The target is a tRNA (pseudouridine(54)-N(1))-methyltransferase from Thermofilum sp., and the sequence shown may represent one domain of the protein.

Target sequence: MKRRFVVVAASLEELASQAPLAARCVSTALMISHGLRRDTDLVLAVLNGPSIHFITSKLRSVAPDEASLLGVLRKALRACLELGRLPKTVHSGVAVNLHTIEHYTAGFPLKFLCSALGVEPRSVLLRAREPVVFIVPLSGSFSDGRRWGAVELKFPIDRLWPDQVISLINITLDRWSGCGDL

The starting design is a 68-residue minibinder: NFARIFIAINRLLEAYADAFISGDSERAEEVLDKIVYILDLIQNATDPEEREEIARLAEEIAEELENR

Structure prediction before any mutation:
Amino acid sequence: MKRRFVVVAASLEELASQAPLAARCVSTALMISHGLRRDTDLVLAVLNGPSIHFITSKLRSVAPDEASLLGVLRKALRACLELGRLPKTVHSGVAVNLHTIEHYTAGFPLKFLCSALGVEPRSVLLRAREPVVFIVPLSGSFSDGRRWGAVELKFPIDRLWPDQVISLINITLDRWSGCGDL
Amino acid sequence: NFARIFIAINRLLEAYADAFISGDSERAEEVLDKIVYILDLIQNATDPEEREEIARLAEEIAEELENR
Repeated sequence: MKRRFVVVAASLEELASQAPLAARCVSTALMISHGLRRDTDLVLAVLNGPSIHFITSKLRSVAPDEASLLGVLRKALRACLELGRLPKTVHSGVAVNLHTIEHYTAGFPLKFLCSALGVEPRSVLLRAREPVVFIVPLSGSFSDGRRWGAVELKFPIDRLWPDQVISLINITLDRWSGCGDL
Repeated sequence: NFARIFIAINRLLEAYADAFISGDSERAEEVLDKIVYILDLIQNATDPEEREEIARLAEEIAEELENR
């Protein structure tokens, strides 16, 4: 089952100022004790701006820790300053481009925006057997997930950091997959 | 650094997911409150001794909740 996280920053300045947190979102989404989640990728998307796509099947030469990912991320952030030279691959499996959030959600039959006020995830995620995309705010919240074709799912985004929301989603889906396969 | 603290928080996120999956809303909220409490302590920590105390506390909280 294909799983995508789209982490949305309101601006490039916000993404750059929160680069360590964004790197934790990448590592939390993609890394397990002995490798990478093969069916998972992650996009750091700037609202009305550039996007950084971490393509797990192509990721090479990156240690599974925040410091290694932060270096690659900062290289990608520098590339975001030169919009006329995009698209650009800054590292194996790390592509910087001008694709929209809608572009990254369009191919997924299940589209969710993580929100403090959405529908209860348990009733929806028990049946999540199809490719799924989760839109996760880097900070704050977005009130109009429907513009991205997304249903709002209730997660404690007002109480947890975005990497912890991603962790919760991964843990929940992994366990429900096991339950569904029994 | 914060490695021990975040390991303990991940243990609590697992407990939260378990309570969430089983529909135990009361336990899910209890676990979430403990996670938020630890996060607030991290934000206010200023030196290595405070971080060590937070790590020990987070580990104790995680152990207690896993045993219930």

The site on the target combines a loop, carrying Pro156, Arg159, Leu160 and Trp161, with a helical surface running from Gln164 to Trp176. Other helical residues, including Arg24, Pro121 and Arg122, lie nearby. The binder's first helix mainly faces the helical surface, and its second mainly faces the loop. All structures and binding effects described here are computed predictions, not experimental findings.

Each trial makes one or more swaps in the current lead, the best binder so far, and is compared with it.

## Trial 1: Leu13

The prediction for p.Leu13Glu gives its effect on binding as unfavorable. Leu13, in the binder's first helix, rests against target Gln164. Glutamate instead hydrogen-bonds to target Ser167 and meets Leu168, while binder Ile35 loses contact with target Leu160. The hydrogen bond may not repay the cost of partly burying a charge. The starting design remains the current lead.

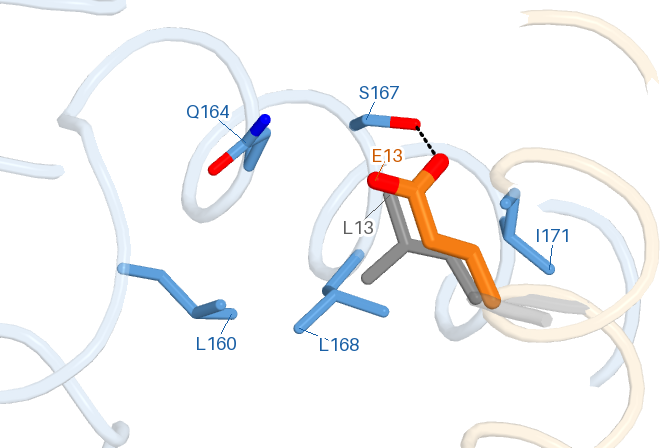
The p.Leu13Glu swap, with the old side chain in gray, the new one in orange, and target residues including Gln164, Ser167 and Leu168 in blue. These views use one predicted model apiece and draw its polar contacts as dashes; the description keeps to bonds found in a majority of the models.

## Trial 2: Ile9

For p.Ile9Leu, the prediction is essentially no change in binding. Both isomers only graze target Gln164 from the first helix, so the position of the branch probably matters little. The swap is not kept.

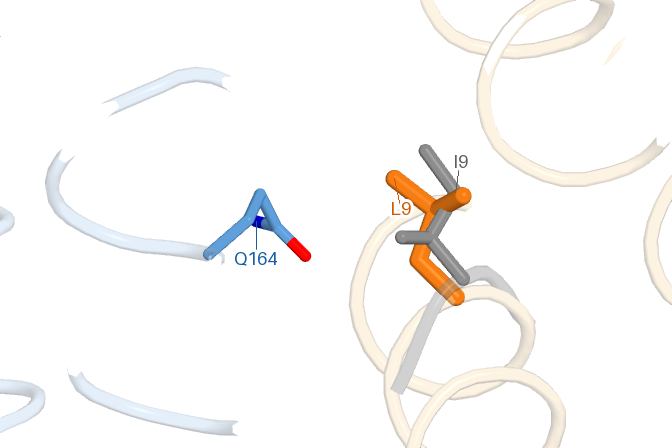
The p.Ile9Leu swap beside target Gln164.

## Trial 3: Leu13 and Ser22

Modelling p.Leu13Val/p.Ser22Ala suggests better binding to the target. Where leucine met target Gln164, valine also lies against Ser167 and Leu168. Binder residue 22 only brushes target Arg122, as either serine or alanine. Elsewhere, binder Phe6 gains contact with target Arg24 and binder Ile9 settles against target Gln164, although binder Glu14 loses a backbone hydrogen bond with target Arg175.

The shorter valine may let the first helix sit more snugly, while alanine generally favors helix formation. Neither swap is tested alone, so the credit cannot be divided. Both enter the current lead.

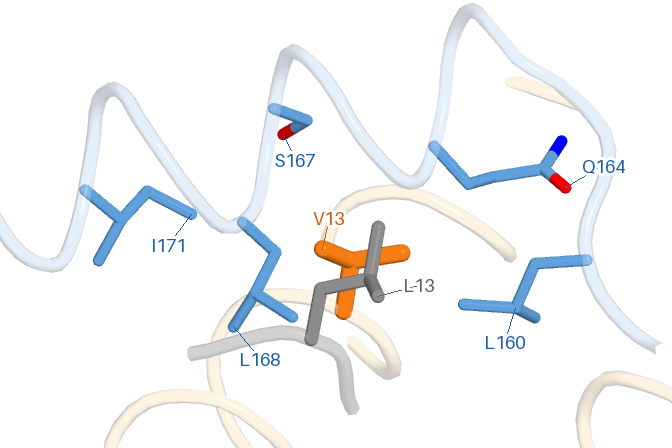
The p.Leu13Val swap with target Leu160, Gln164, Ser167, Leu168 and Ile171.

## Trial 4: Val13 and Ile21

The next pair is p.Val13Asn/p.Ile21Glu, which is predicted to reduce binding sharply. In the current lead, binder Ile21 nestles against target Thr172, Arg175 and Trp176 and makes a backbone hydrogen bond with Arg122. The variant cannot be placed reliably on the target, so its contacts are unknown. Making both hydrophobic positions polar plausibly undermines the first helix's fit, but either swap could be responsible. Neither is kept.

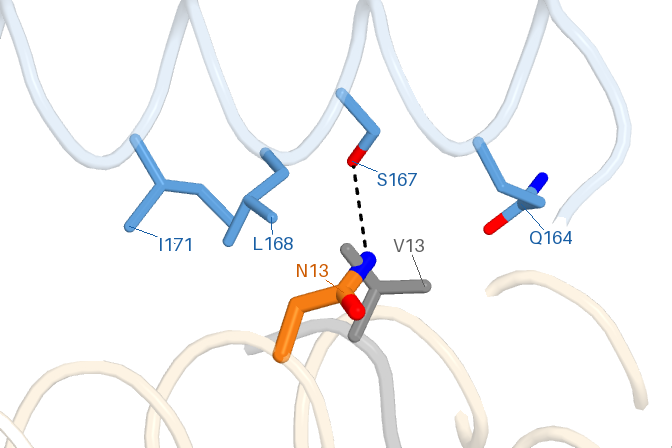
The p.Val13Asn swap with target Gln164, Ser167, Leu168 and Ile171.

## Trial 5: Phe6 and Ile21

The model suggests that p.Phe6Trp/p.Ile21Gln leaves affinity far lower than before. Binder Phe6, early in the first helix, normally lies against target Arg24 and Trp161. Tryptophan adds bulk there, while glutamine puts an amide in place of the binder's nonpolar Ile21. No dependable bound arrangement emerges to show which matters more, and the pair is discarded.

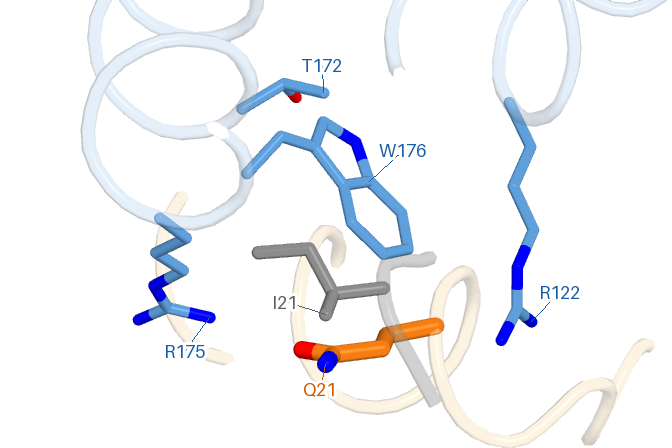
The p.Ile21Gln swap with target Arg122, Thr172, Arg175 and Trp176.

## Trial 6: Phe6

The computed effect of p.Phe6Tyr on binding is unfavorable. Tyrosine preserves the ring's contacts with target Arg24 and Trp161 and adds a hydrogen bond to Arg24, so the contacts do not explain the decline. One possibility is that removing water from the hydroxyl costs more than the bond returns. The binder keeps Phe6.

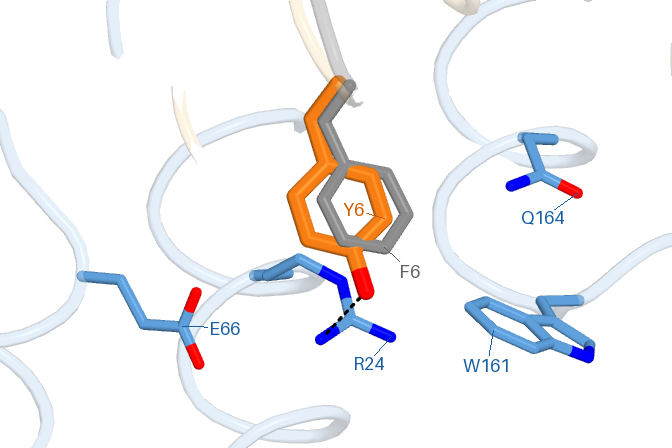
The p.Phe6Tyr swap with target Arg24, Glu66, Trp161 and Gln164.

## Trial 7: Ile9 and Ile21

With p.Ile9Arg/p.Ile21Leu, the prediction is a much worse binder. Arginine introduces a charge where binder Ile9 meets target Gln164, and leucine reshapes the side chain facing target Thr172, Arg175 and Trp176. The modelled complex is too uncertain to interpret. Although leucine looks like the milder change, the pairing cannot clear it of blame. Both swaps are dropped.

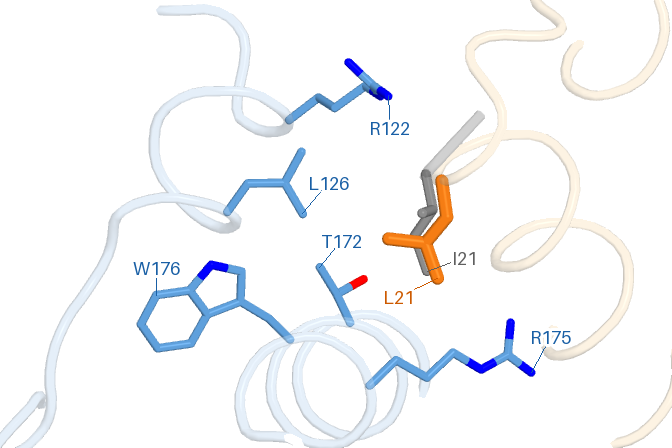
The p.Ile21Leu swap with target Arg122, Leu126, Thr172, Arg175 and Trp176.

## Trial 8: Phe6

Evaluating p.Phe6Lys suggests much poorer predicted binding. Lysine forms a salt bridge with target Glu66 but gives up the ring's contacts with target Arg24 and Trp161. Binder Ile9 also loses its close fit against target Gln164. A flexible ion pair appears to be a poor substitute for a broad aromatic face, and the current lead stands.

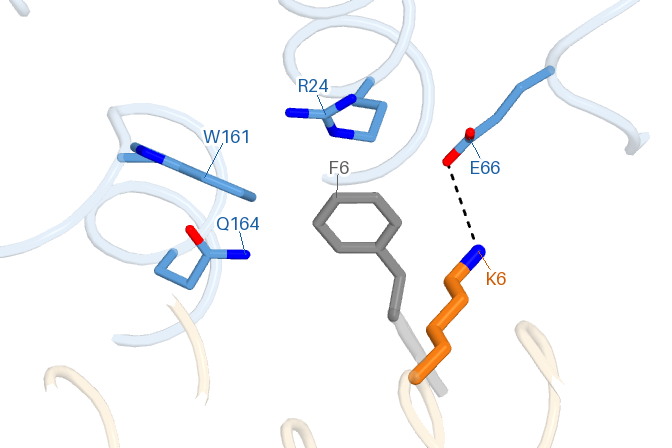
The p.Phe6Lys swap with target Arg24, Glu66, Trp161 and Gln164.

## Trial 9: Ile9

Next comes p.Ile9Met, predicted to do little or nothing to binding. Isoleucine sits against target Gln164 in the current lead, whereas methionine only skims it. Together with the earlier leucine result, this suggests that the contact contributes little. The binder retains Ile9.

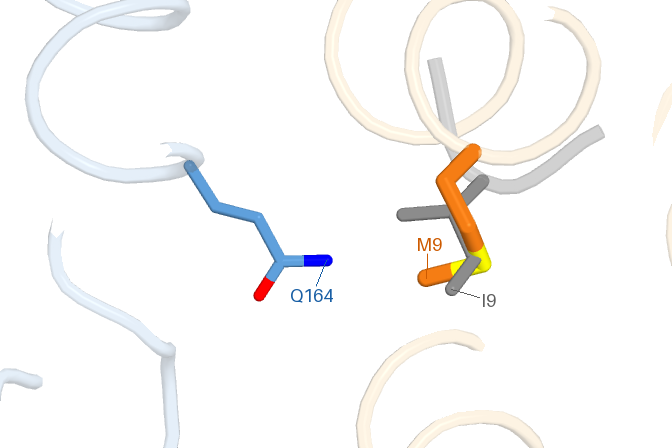
The p.Ile9Met swap beside target Gln164.

## Trial 10: Ile21 and Glu29

According to the model, p.Ile21Tyr/p.Glu29Ile leaves affinity far lower than before. Tyrosine puts a large ring at the position facing target Thr172, Arg175 and Trp176. In the second helix, isoleucine removes the charge that pairs binder Glu29 with target Arg159. Crowding, the missing salt bridge or both could be responsible, but there is no trustworthy placement of the binder to inspect. Neither swap is carried forward.

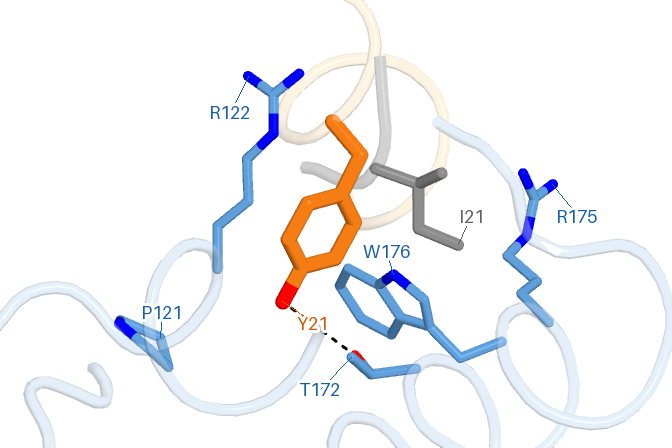
The p.Ile21Tyr swap with target Pro121, Arg122, Thr172, Arg175 and Trp176.

## Trial 11: Leu39

The prediction for p.Leu39Met gives its effect on binding as unfavorable. Leu39, in the binder's second helix, lies against target Trp161 and Gln164. Methionine keeps these partners and also reaches target Leu160, so the contacts offer no clear explanation. Ordering its more flexible chain may carry a cost. The swap is set aside.

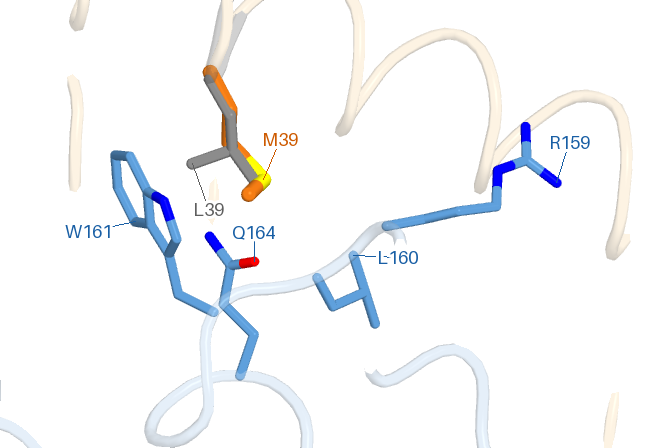
The p.Leu39Met swap with target Arg159, Leu160, Trp161 and Gln164.

## Trial 12: Glu29

For p.Glu29Gln, the expectation is a much worse binder. Glutamine is nearly the same size as glutamate but is neutral, and the salt bridge with target Arg159 dwindles to a glancing contact. This comparison points to the negative charge as the important feature. It also suggests that losing that charge could have been enough to explain trial 10. The binder keeps Glu29.

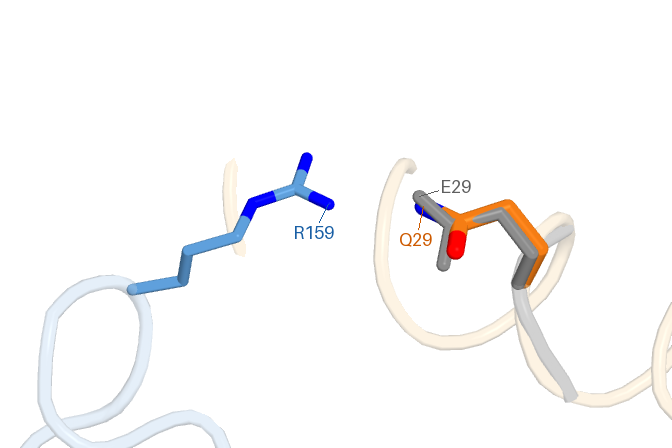
The p.Glu29Gln swap beside target Arg159.

## Trial 13: Leu39

Modelling p.Leu39Ile suggests poorer binding to the target. Isoleucine stays against target Trp161 and gains Leu160, but loses Gln164. That loss may contribute, although methionine keeps the contact and also fares worse. In neither case does reaching target Leu160 bring a net benefit. The current lead is unchanged.

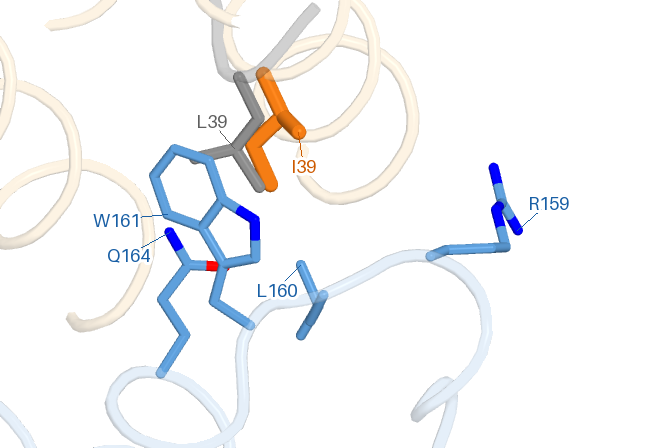
The p.Leu39Ile swap with target Arg159, Leu160, Trp161 and Gln164.

## Trial 14: Phe6

The swap here is p.Phe6Val, and it is predicted to reduce binding greatly. Phenylalanine spans target Arg24 and Trp161, whereas valine makes no lasting contact with the target. Being hydrophobic seems insufficient at this position without the ring's reach and flat surface. Valine is not adopted.

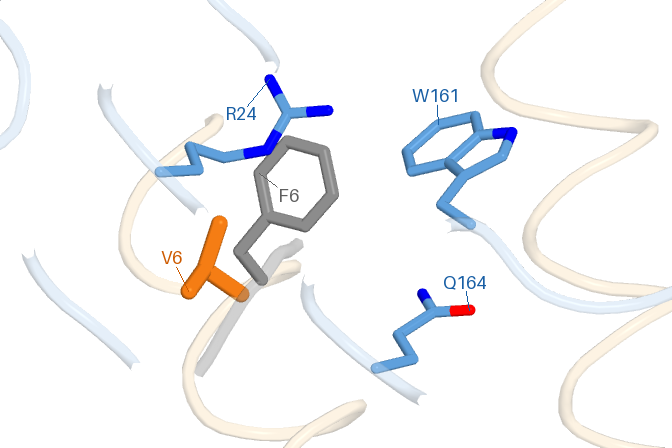
The p.Phe6Val swap with target Arg24, Trp161 and Gln164.

## Trial 15: Val13

The model suggests that p.Val13Ser leaves affinity far lower than before. Valine fits closely against target Gln164, Ser167 and Leu168, while serine only brushes these and Ile171. Binder Phe6 loses its contacts with target Arg24 and Trp161, as does binder Ile9 with target Gln164. Farther along, binder Glu14 and Asp18 gain contact with target Arg175, and binder Ala17 with target Thr172.

Losses at one end and gains toward the other suggest that the helix tilts when its nonpolar support is removed. The binder keeps Val13.

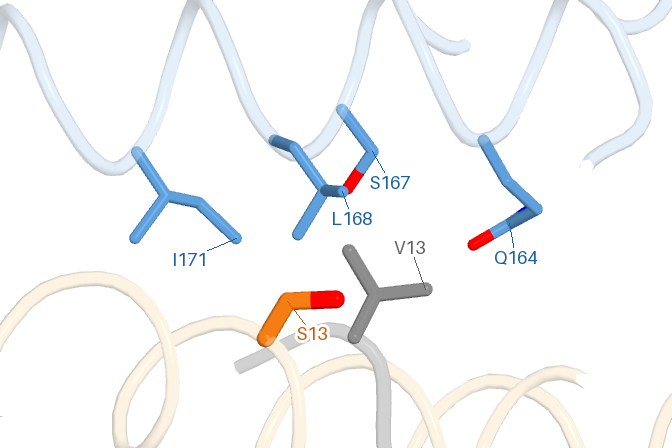
The p.Val13Ser swap with target Gln164, Ser167, Leu168 and Ile171.

## Trial 16: Val36

The computed effect of p.Val36Ala on binding is favorable. Both side chains rest against target Arg159 from the second helix, and binder Phe20 actually loses contact with target Thr172, so the contacts do not account for the gain. Alanine may stabilize the helix or leave more room for the target's loop. The swap joins the current lead.

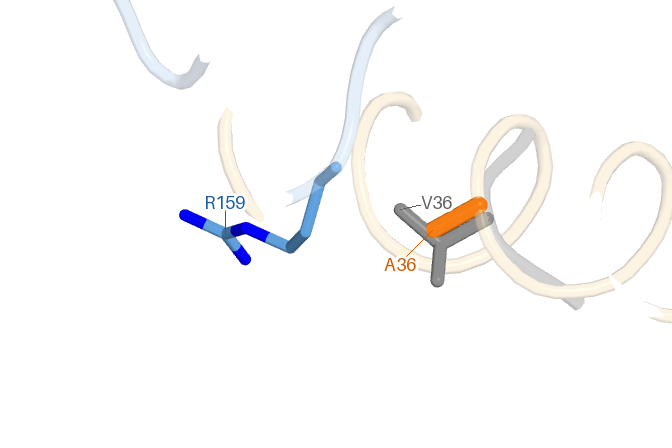
The p.Val36Ala swap beside target Arg159.

## Trial 17: Leu39

With p.Leu39Asn, the prediction is a better binder. Leucine offers only nonpolar contact to target Trp161 and Gln164. Asparagine stays against Trp161 while hydrogen-bonding to Gln164 and to the backbone of target Arg159. Its amide probably satisfies polar groups that the side chains of leucine, methionine and isoleucine cannot. The swap is carried forward, though whether its benefit depends on the binder's nearby Ala36 is untested.

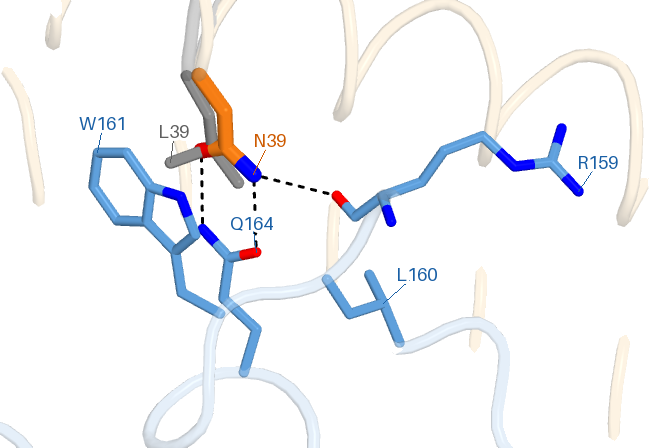
The p.Leu39Asn swap with target Arg159, Leu160, Trp161 and Gln164.

## Trial 18: Gln43 and Asp47

The pair p.Gln43Glu/p.Asp47Thr is predicted to make no appreciable difference to binding. At binder position 43, in the second helix, glutamate leans against target Trp161, which glutamine only grazes. Position 47 lies in a binder loop and has no persistent target contact with either side chain. The closer contact brings no evident advantage, and neither swap is kept.

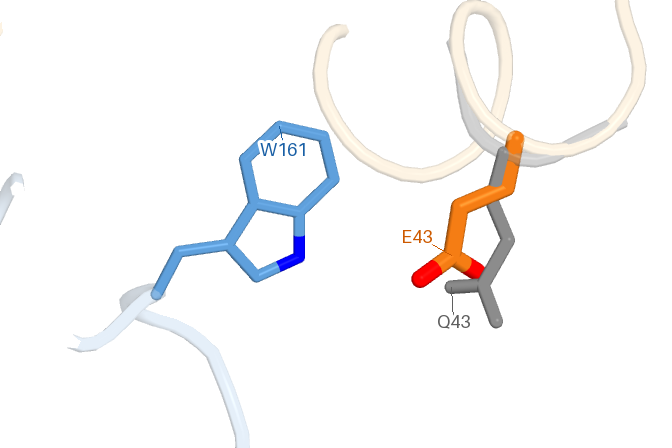
The p.Gln43Glu swap beside target Trp161.

## The resulting design

The best design comes from trial 17 and carries p.Leu13Val/p.Ser22Ala/p.Val36Ala/p.Leu39Asn. It is predicted to bind far better than the starting design, and its interface is modelled with confidence.

Final sequence: NFARIFIAINRLVEAYADAFIAGDSERAEEVLDKIAYINDLIQNATDPEEREEIARLAEEIAEELENR

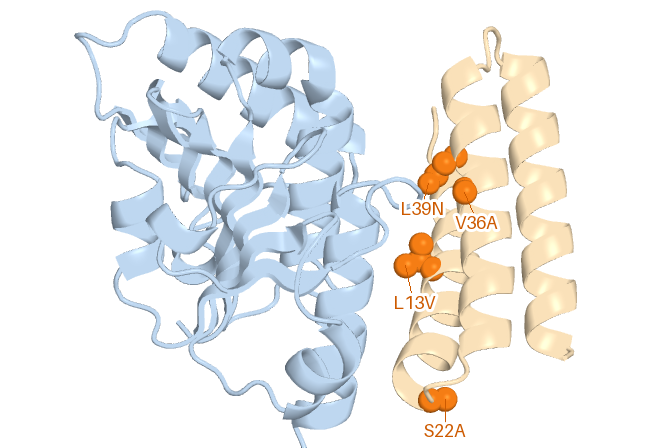
The whole final complex, with the target in pale blue, the binder in pale orange and the side chains that differ from the start as orange spheres.

## What the target asks of a binder

On the binder's first helix, the predictions favor phenylalanine at position 6, against target Arg24 and Trp161. Tyrosine does worse there, and lysine and valine far worse. Position 13 appears to need a compact nonpolar side chain such as valine near target Gln164, with serine and glutamate best avoided. Binder Ile21, against target Thr172 and Arg175, is prudent to keep: every variant that changes it fares far worse, though each also carries another swap. Binder Tyr16, Ala17, Phe20, Leu32, Ile35 and Ile42 supply further nonpolar contact, but are never varied.

On the second helix, the predictions favor a negative charge at position 29 to pair with target Arg159, a small alanine at 36, and asparagine at 39 to hydrogen-bond with the target's loop backbone and Gln164. They disfavor neutralizing position 29 or placing methionine or isoleucine at 39. Binder Asp18 and Asp33 form untested salt bridges with target Arg175 and Arg159, respectively. Nonpolar swaps at binder position 9 and the paired changes at 43 and 47 make little difference. Overall, the predictions favor a polar group where it preserves the fit and finds suitable partners, as at position 39, while an added hydrogen bond or salt bridge is not enough to justify one at position 6 or 13.